# Reading a minibinder interface on a DUF1653 protein

The starting design is a helical minibinder of 92 residues that rests its second and third helices against the strands and loops of its target, a DUF1653 domain-containing protein from the Microgenomates group.

Target sequence: MKHKTQEELQKEVSNALGKVKVGELYVHYKHPDKYYVVEFVGVLENFEEVCVGYRALYGKGILWVRTLKDFMAKVEVEGKRVKRFSYVK

Starting binder: RREFASNREALRLAEAIVSEFAESLPDGGDPEEVLQRVLRKYLARLNRRFEAYIQENLPDGDPRERQRAVRRFVRIRRRLKRIVRRRVRALQ

Computed backbone of the complex, before any changes:
Amino acid sequence: MKHKTQEELQKEVSNALGKVKVGELYVHYKHPDKYYVVEFVGVLENFEEVCVGYRALYGKGILWVRTLKDFMAKVEVEGKRVKRFSYVK
Amino acid sequence: RREFASNREALRLAEAIVSEFAESLPDGGDPEEVLQRVLRKYLARLNRRFEAYIQENLPDGDPRERQRAVRRFVRIRRRLKRIVRRRVRALQ
Repeated sequence: MKHKTQEELQKEVSNALGKVKVGELYVHYKHPDKYYVVEFVGVLENFEEVCVGYRALYGKGILWVRTLKDFMAKVEVEGKRVKRFSYVK
Repeated sequence: RREFASNREALRLAEAIVSEFAESLPDGGDPEEVLQRVLRKYLARLNRRFEAYIQENLPDGDPRERQRAVRRFVRIRRRLKRIVRRRVRALQ
């Protein structure tokens, strides 16, 4: 497996910070009134994959982690493709 | 019970953000990048204030009370951003 340089990882993190807004609110498509704060963008060491940390503002305030790709993915709902997480302006 | 924040506080925060944006802009760089950097700093502070507010006022709170607090937090953030964007646009 090819390992990325520190420079390559930094570039990927910087690109991710242009796509996901740290400190901002997002909602999941299934529950549009349950908000999350994106807390960080980082690299999962074992897979060298950029991940997003986001904290629920409901329940126990769990801090969740997903890959950037999965966080930004679209899912199919009733024949339409919608964002898994939507930014709250 | 004390509410999280007020419209007056949103205005004061917006004024602080715009002031810091204007002071930071002459150092060069893209105005949008400067604005986002300043916004990120103040929003991080506001997020921490909200977490503290929940802990102090709603530690085992009713889900309905928590939802109302979150909705107010969202409204205050939206008002703050709207004021900032309007004033920054007026500077350019």

All structures and outcomes here come from computed predictions, not from measurements of binding.

On binder helix 2, Asn47 hydrogen-bonds to the backbone of target Gly23. On helix 3, Val70, Phe73 and Val74 cover a hydrophobic patch formed by target Leu25, Tyr35 and Leu57. Farther along, binder Arg77 and Lys81 form salt bridges with target Glu24, and binder Arg78 reaches the backbone of target Lys89.

Each mutant is built from, and compared with, the baseline: the best design so far. Replacements always refer to the binder.

## The Gly23 backbone and the hydrophobic patch

Asn47 hydrogen-bonds to the backbone of target Gly23. What happens with the shorter polar side chain of Asn47Ser?

Result: The modelled interface deteriorates. Serine keeps the bond and touches target Val37, but helix 3 loses contacts with target Gly23, Leu25 and Leu57. Making the bond with a shorter side chain may shift how the binder sits.

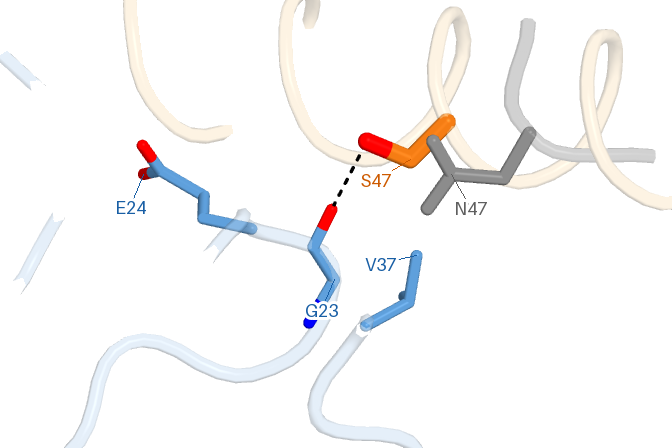
Asn47Ser beside target Gly23, Glu24 and Val37, with the old side chain gray, the new one orange and target residues blue. Each close-up shows one of several predicted models, with close polar atoms joined by dashes; some don't hold up in repeat predictions, and the text doesn't count them.

Phe73 lies against target Leu25 and Leu57. How does adding a hydroxyl, in Phe73Tyr, affect the fit?

Result: This mutant has a poorer modelled interface. Tyrosine retains Leu57 but loses Leu25, and new contacts on helix 2 do not compensate. The hydroxyl may be awkward in these nonpolar surroundings.

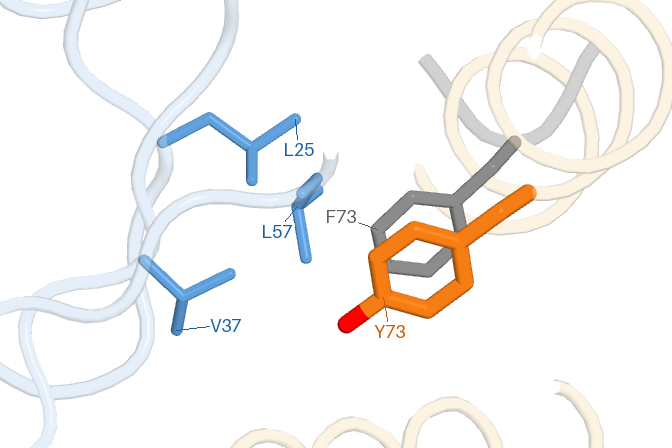
Phe73Tyr with target Leu25, Val37 and Leu57.

Glu51 sits near target Glu39, a like charge, while Phe73 covers the two target leucines. What does Glu51Met/Phe73Ile do?

Result: The modelled interface deteriorates sharply, and the binder cannot be placed reliably. Losing the aromatic ring may outweigh any relief of charge repulsion, but the two replacements cannot be judged separately.

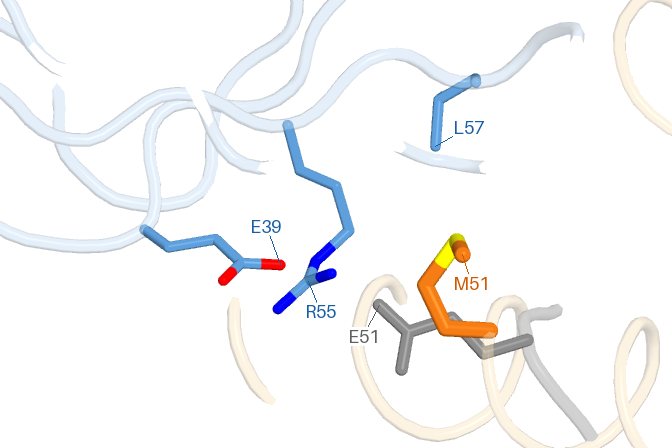
Glu51Met with target Glu39, Arg55 and Leu57.

Arg66 only grazes target Leu57, Tyr58 and Gly59. What follows when Arg66Ala/Phe73Arg trims it and puts a charge in place of the ring that meets Leu25 and Leu57?

Result: No dependable binding arrangement emerges, and the modelled interface is far worse. A charge among leucines is a plausible cause, although Arg66Ala may contribute.

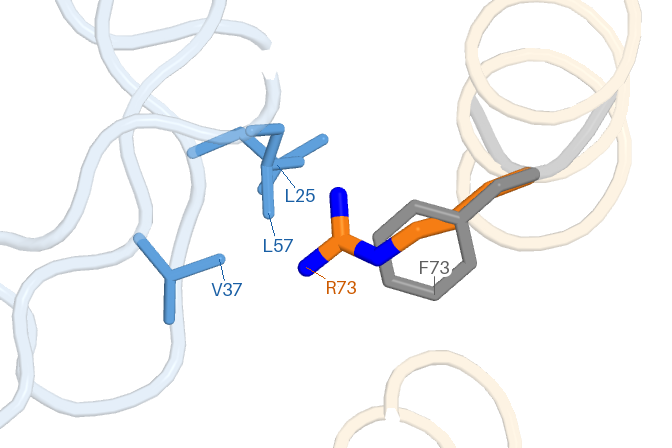
Phe73Arg laid onto the earlier design's pose, with target Leu25, Val37 and Leu57.

## Around the edges of the site

Gln55, on helix 2, has no steady contact with the target. Does Gln55Gly, which removes its side chain, matter?

Result: The modelled interface is essentially unchanged. Glycine makes no lasting contact either, and its usual cost to helix stability does not show here. The starting design remains the baseline.

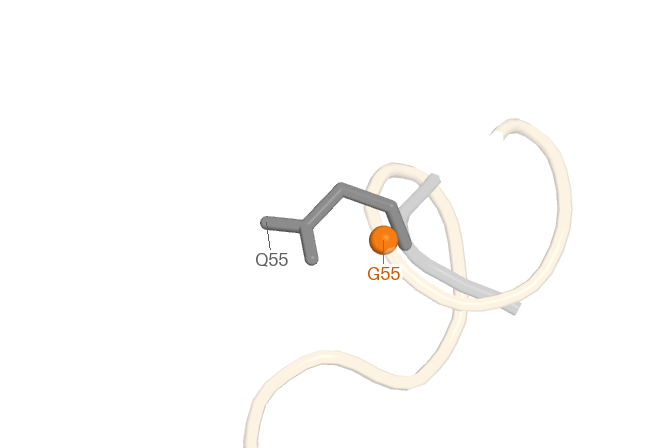
Gln55Gly, with no target residue close enough to be drawn.

Asn47 bonds to target Gly23, and Arg66 brushes the target loop around Tyr58. How do the more hydrophobic side chains of Asn47Ile/Arg66Tyr fare?

Result: Together they make the modelled interface deteriorate. Isoleucine touches target Val37 but cannot replace the side-chain hydrogen bond, and tyrosine only skims target Asp33, Tyr35 and Leu57. Binder Val70 and Phe73 both lose Leu57, suggesting a disturbed fit for which either replacement could be responsible.

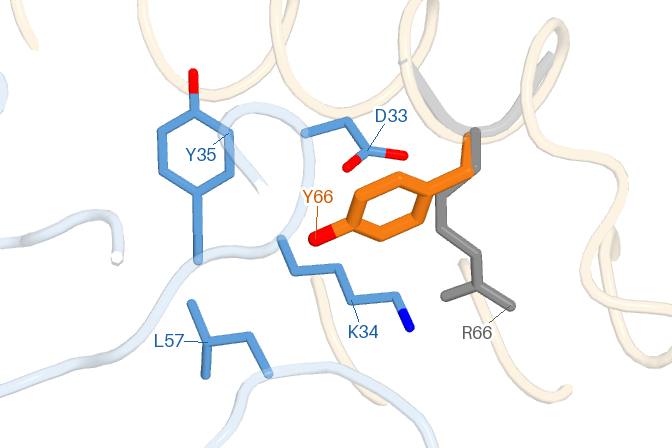
Arg66Tyr with target Asp33, Lys34, Tyr35 and Leu57, the old binder laid onto the new pose.

Arg68, on helix 3, makes no lasting target contact. What comes of reversing its charge with Arg68Glu?

Result: The modelled interface holds about level. Glutamate also stays clear of the target, probably explaining the indifference to charge. The replacement is not kept.

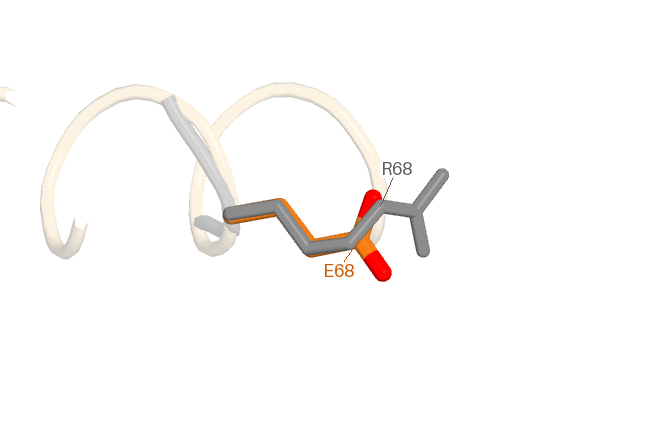
Arg68Glu, with no target residue near enough to show.

## Along target Val22 to Leu25

Neither Arg2, in a loop at the binder's start, nor Ala44, on helix 2, touches the target consistently. What does Arg2Pro/Ala44Leu change?

Result: The modelled interface improves, and this mutant becomes the baseline. Leucine reaches target Val22 and Gly23, while binder Arg40, Asn47 and Glu51 gain contacts with target Val22, Val37 and Arg55, respectively. Pro2 stays away, so filling space at position 44 is the likelier explanation, though neither replacement is tested alone.

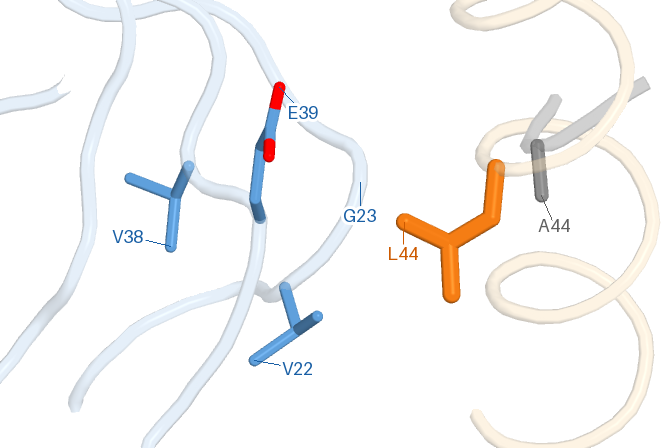
Ala44Leu with target Val22, Gly23, Val38 and Glu39.

Arg40 now leans against target Val22. What is the effect of shortening it with Arg40Ser?

Result: Serine improves the modelled interface and is carried forward. It hydrogen-bonds to the backbone of Val22. A small polar group seems to suit this close approach better than a long, flexible, charged one.

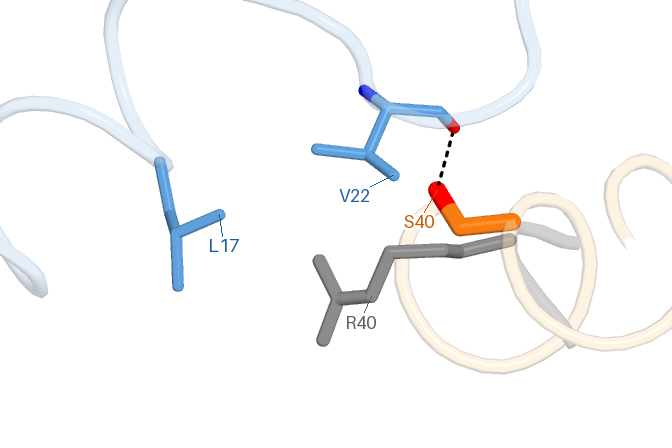
Arg40Ser with target Leu17 and Val22.

Arg77 bonds to the backbone of target Gly23, forms a salt bridge with Glu24 and touches Leu25. What happens when Arg77Val puts a compact nonpolar group there?

Result: The modelled interface improves, so Val77 joins the baseline. Valine keeps only the Leu25 contact, and binder Glu51 loses its packing with target Arg55. However, binder Ser40, Gln67 and Arg78 gain contacts with target Val22, Asp33 and Val88, respectively. The smaller residue may let both helices settle more closely, outweighing the lost polar bonds.

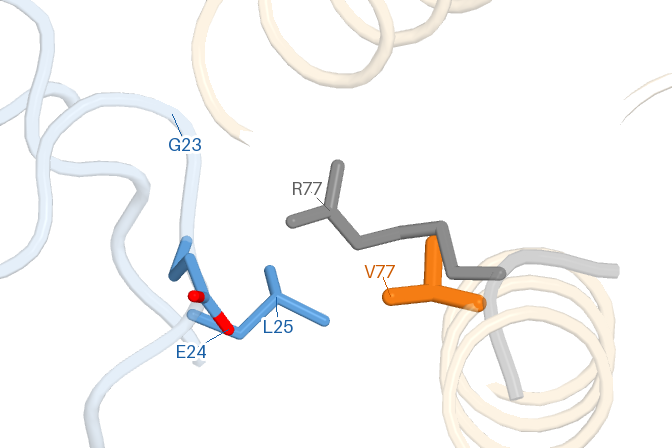
Arg77Val with target Gly23, Glu24 and Leu25.

Leu43 rests on target Gly23 and Glu24, and Leu44 on target Val22, Gly23 and Glu39. How does Leu43Met/Leu44Ile, which keeps both hydrophobic, compare?

Result: There is a large deterioration in the modelled interface. Methionine preserves the contacts at 43, but isoleucine retains only Gly23. Binder Ser40, Val74 and Arg78 also lose contacts, though Phe73 regains target Leu25. Isoleucine branches nearer the backbone and may lack leucine's reach, but methionine could share the blame.

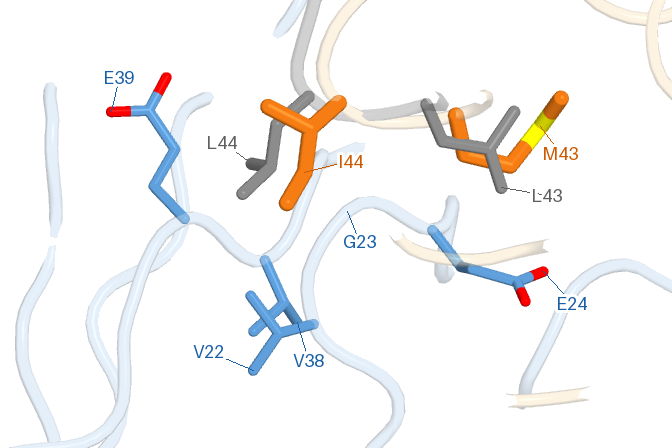
Leu43Met/Leu44Ile with target Val22, Gly23, Glu24, Val38 and Glu39.

Arg8, on helix 1, has no steady target contact, while Gln36 touches target Lys21 and hydrogen-bonds to Glu24. Where does Arg8Gly/Gln36Arg lead?

Result: Little changes in the quality of the modelled interface, and the baseline stays. Gly8 remains out of contact, while Arg36 bonds instead to the backbone of target Leu17, perhaps an even trade.

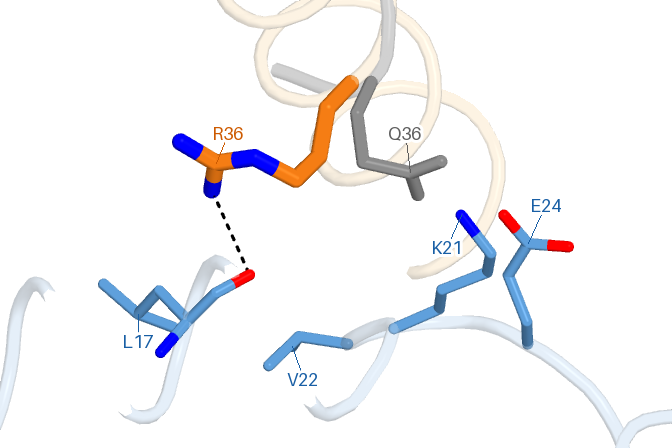
Gln36Arg with target Leu17, Lys21, Val22 and Glu24.

## Polar contacts across both helices

Lys81 forms a salt bridge with target Glu24 and hydrogen-bonds to Tyr87 and the backbone of Val88. What does Lys81Pro do?

Result: The modelled interface deteriorates severely, leaving the binder's position uncertain. Proline cannot make these bonds and tends to kink helices, so lost contacts and altered shape may both contribute.

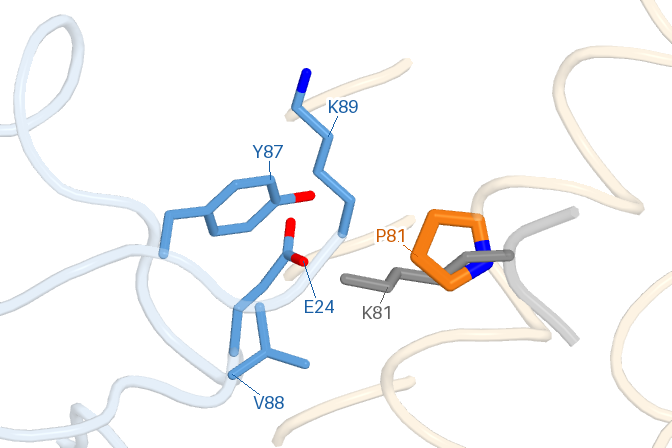
Lys81Pro laid onto the earlier design's pose, with target Glu24, Tyr87, Val88 and Lys89.

Ser40 touches target Val22 and bonds to its backbone, and Gln67 bonds to the backbone of target Asp33. What if both become rings, in Ser40Tyr/Gln67His?

Result: A much poorer modelled interface follows. Each ring touches the same partner, but the backbone bonds disappear. Binder Gln36 loses target Lys21 and Glu24, and binder Leu44 loses Val22. Bulk at 40 may push helix 2 away, consistent with serine outperforming arginine, although His67 could also matter.

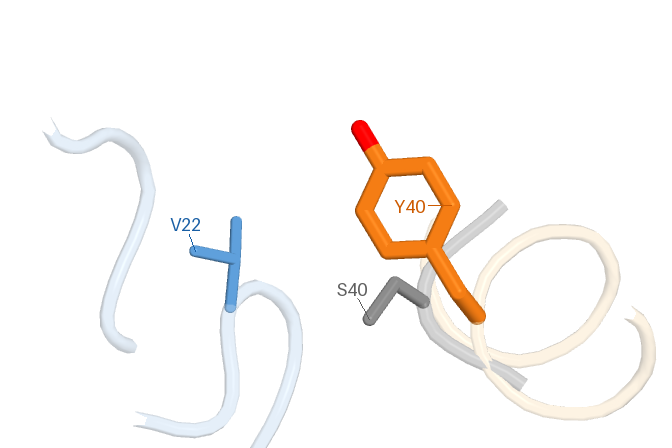
Ser40Tyr beside target Val22.

Val77 sits against target Leu25. How does Val77Thr, similar in shape but bearing a hydroxyl, perform?

Result: The modelled interface neither improves nor deteriorates appreciably, and valine stays. Threonine keeps the Leu25 contact, suggesting that compact shape matters more here than being strictly nonpolar.

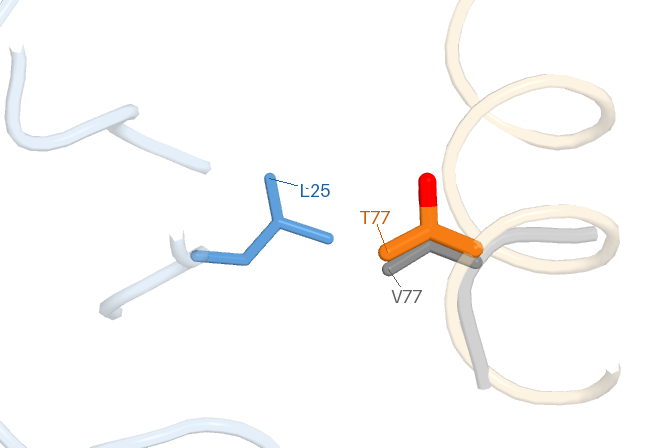
Val77Thr beside target Leu25.

Arg85 hydrogen-bonds to target Tyr87. What happens with the shorter, neutral side chain of Arg85Gln?

Result: The modelled interface deteriorates, and arginine is retained. Glutamine makes no steady target contact, probably because it cannot reach far enough.

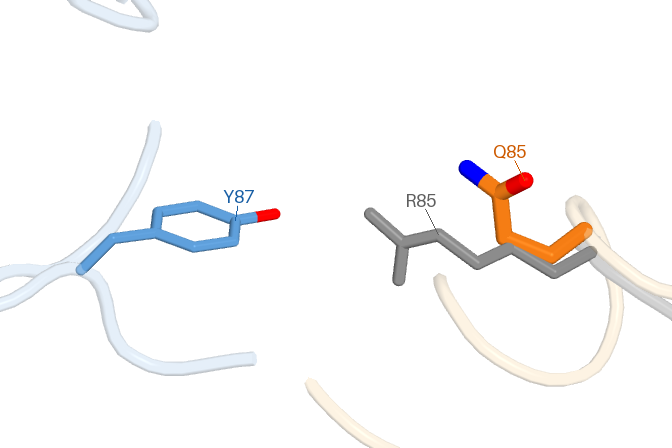
Arg85Gln near target Tyr87.

## What this target wants from a binder

The best design overall carries Arg2Pro/Arg40Ser/Ala44Leu/Arg77Val. Its interface is predicted with confidence and is far better than the starting one.

Final binder: RPEFASNREALRLAEAIVSEFAESLPDGGDPEEVLQRVLSKYLLRLNRRFEAYIQENLPDGDPRERQRAVRRFVRIVRRLKRIVRRRVRALQ

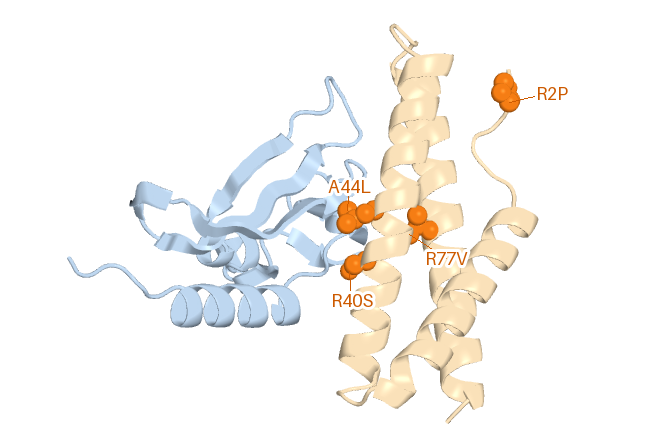
The whole final complex, with the target pale blue, the binder pale orange and the side chains that differ from the start as orange spheres.

On helix 2, the predictions favor a close fit along target Val22 to Glu24: a small hydrogen-bonding serine at binder position 40, leucines at 43 and 44, and asparagine at 47 to meet the Gly23 backbone.

On helix 3, they favor nonpolar cover for target Leu25, Tyr35 and Leu57, supplied by binder Val70, Phe73 and Val74, with a compact valine or threonine at 77. Long polar side chains flank this patch. Binder Gln67 and Arg78 reach the target backbone, Lys81 links target Glu24, Tyr87 and Val88, and Arg85 also meets Tyr87. Binder positions 8, 55 and 68 appear tolerant.

The predictions argue against bulk at 40, a long arginine at 77, proline at 81, a shorter side chain at 85, and the replacements tried for Asn47 and Phe73. Exchanging the leucines at 43 and 44 together also fares badly, even for similar hydrophobic residues. Where the evidence comes only from paired replacements, individual preferences remain tentative.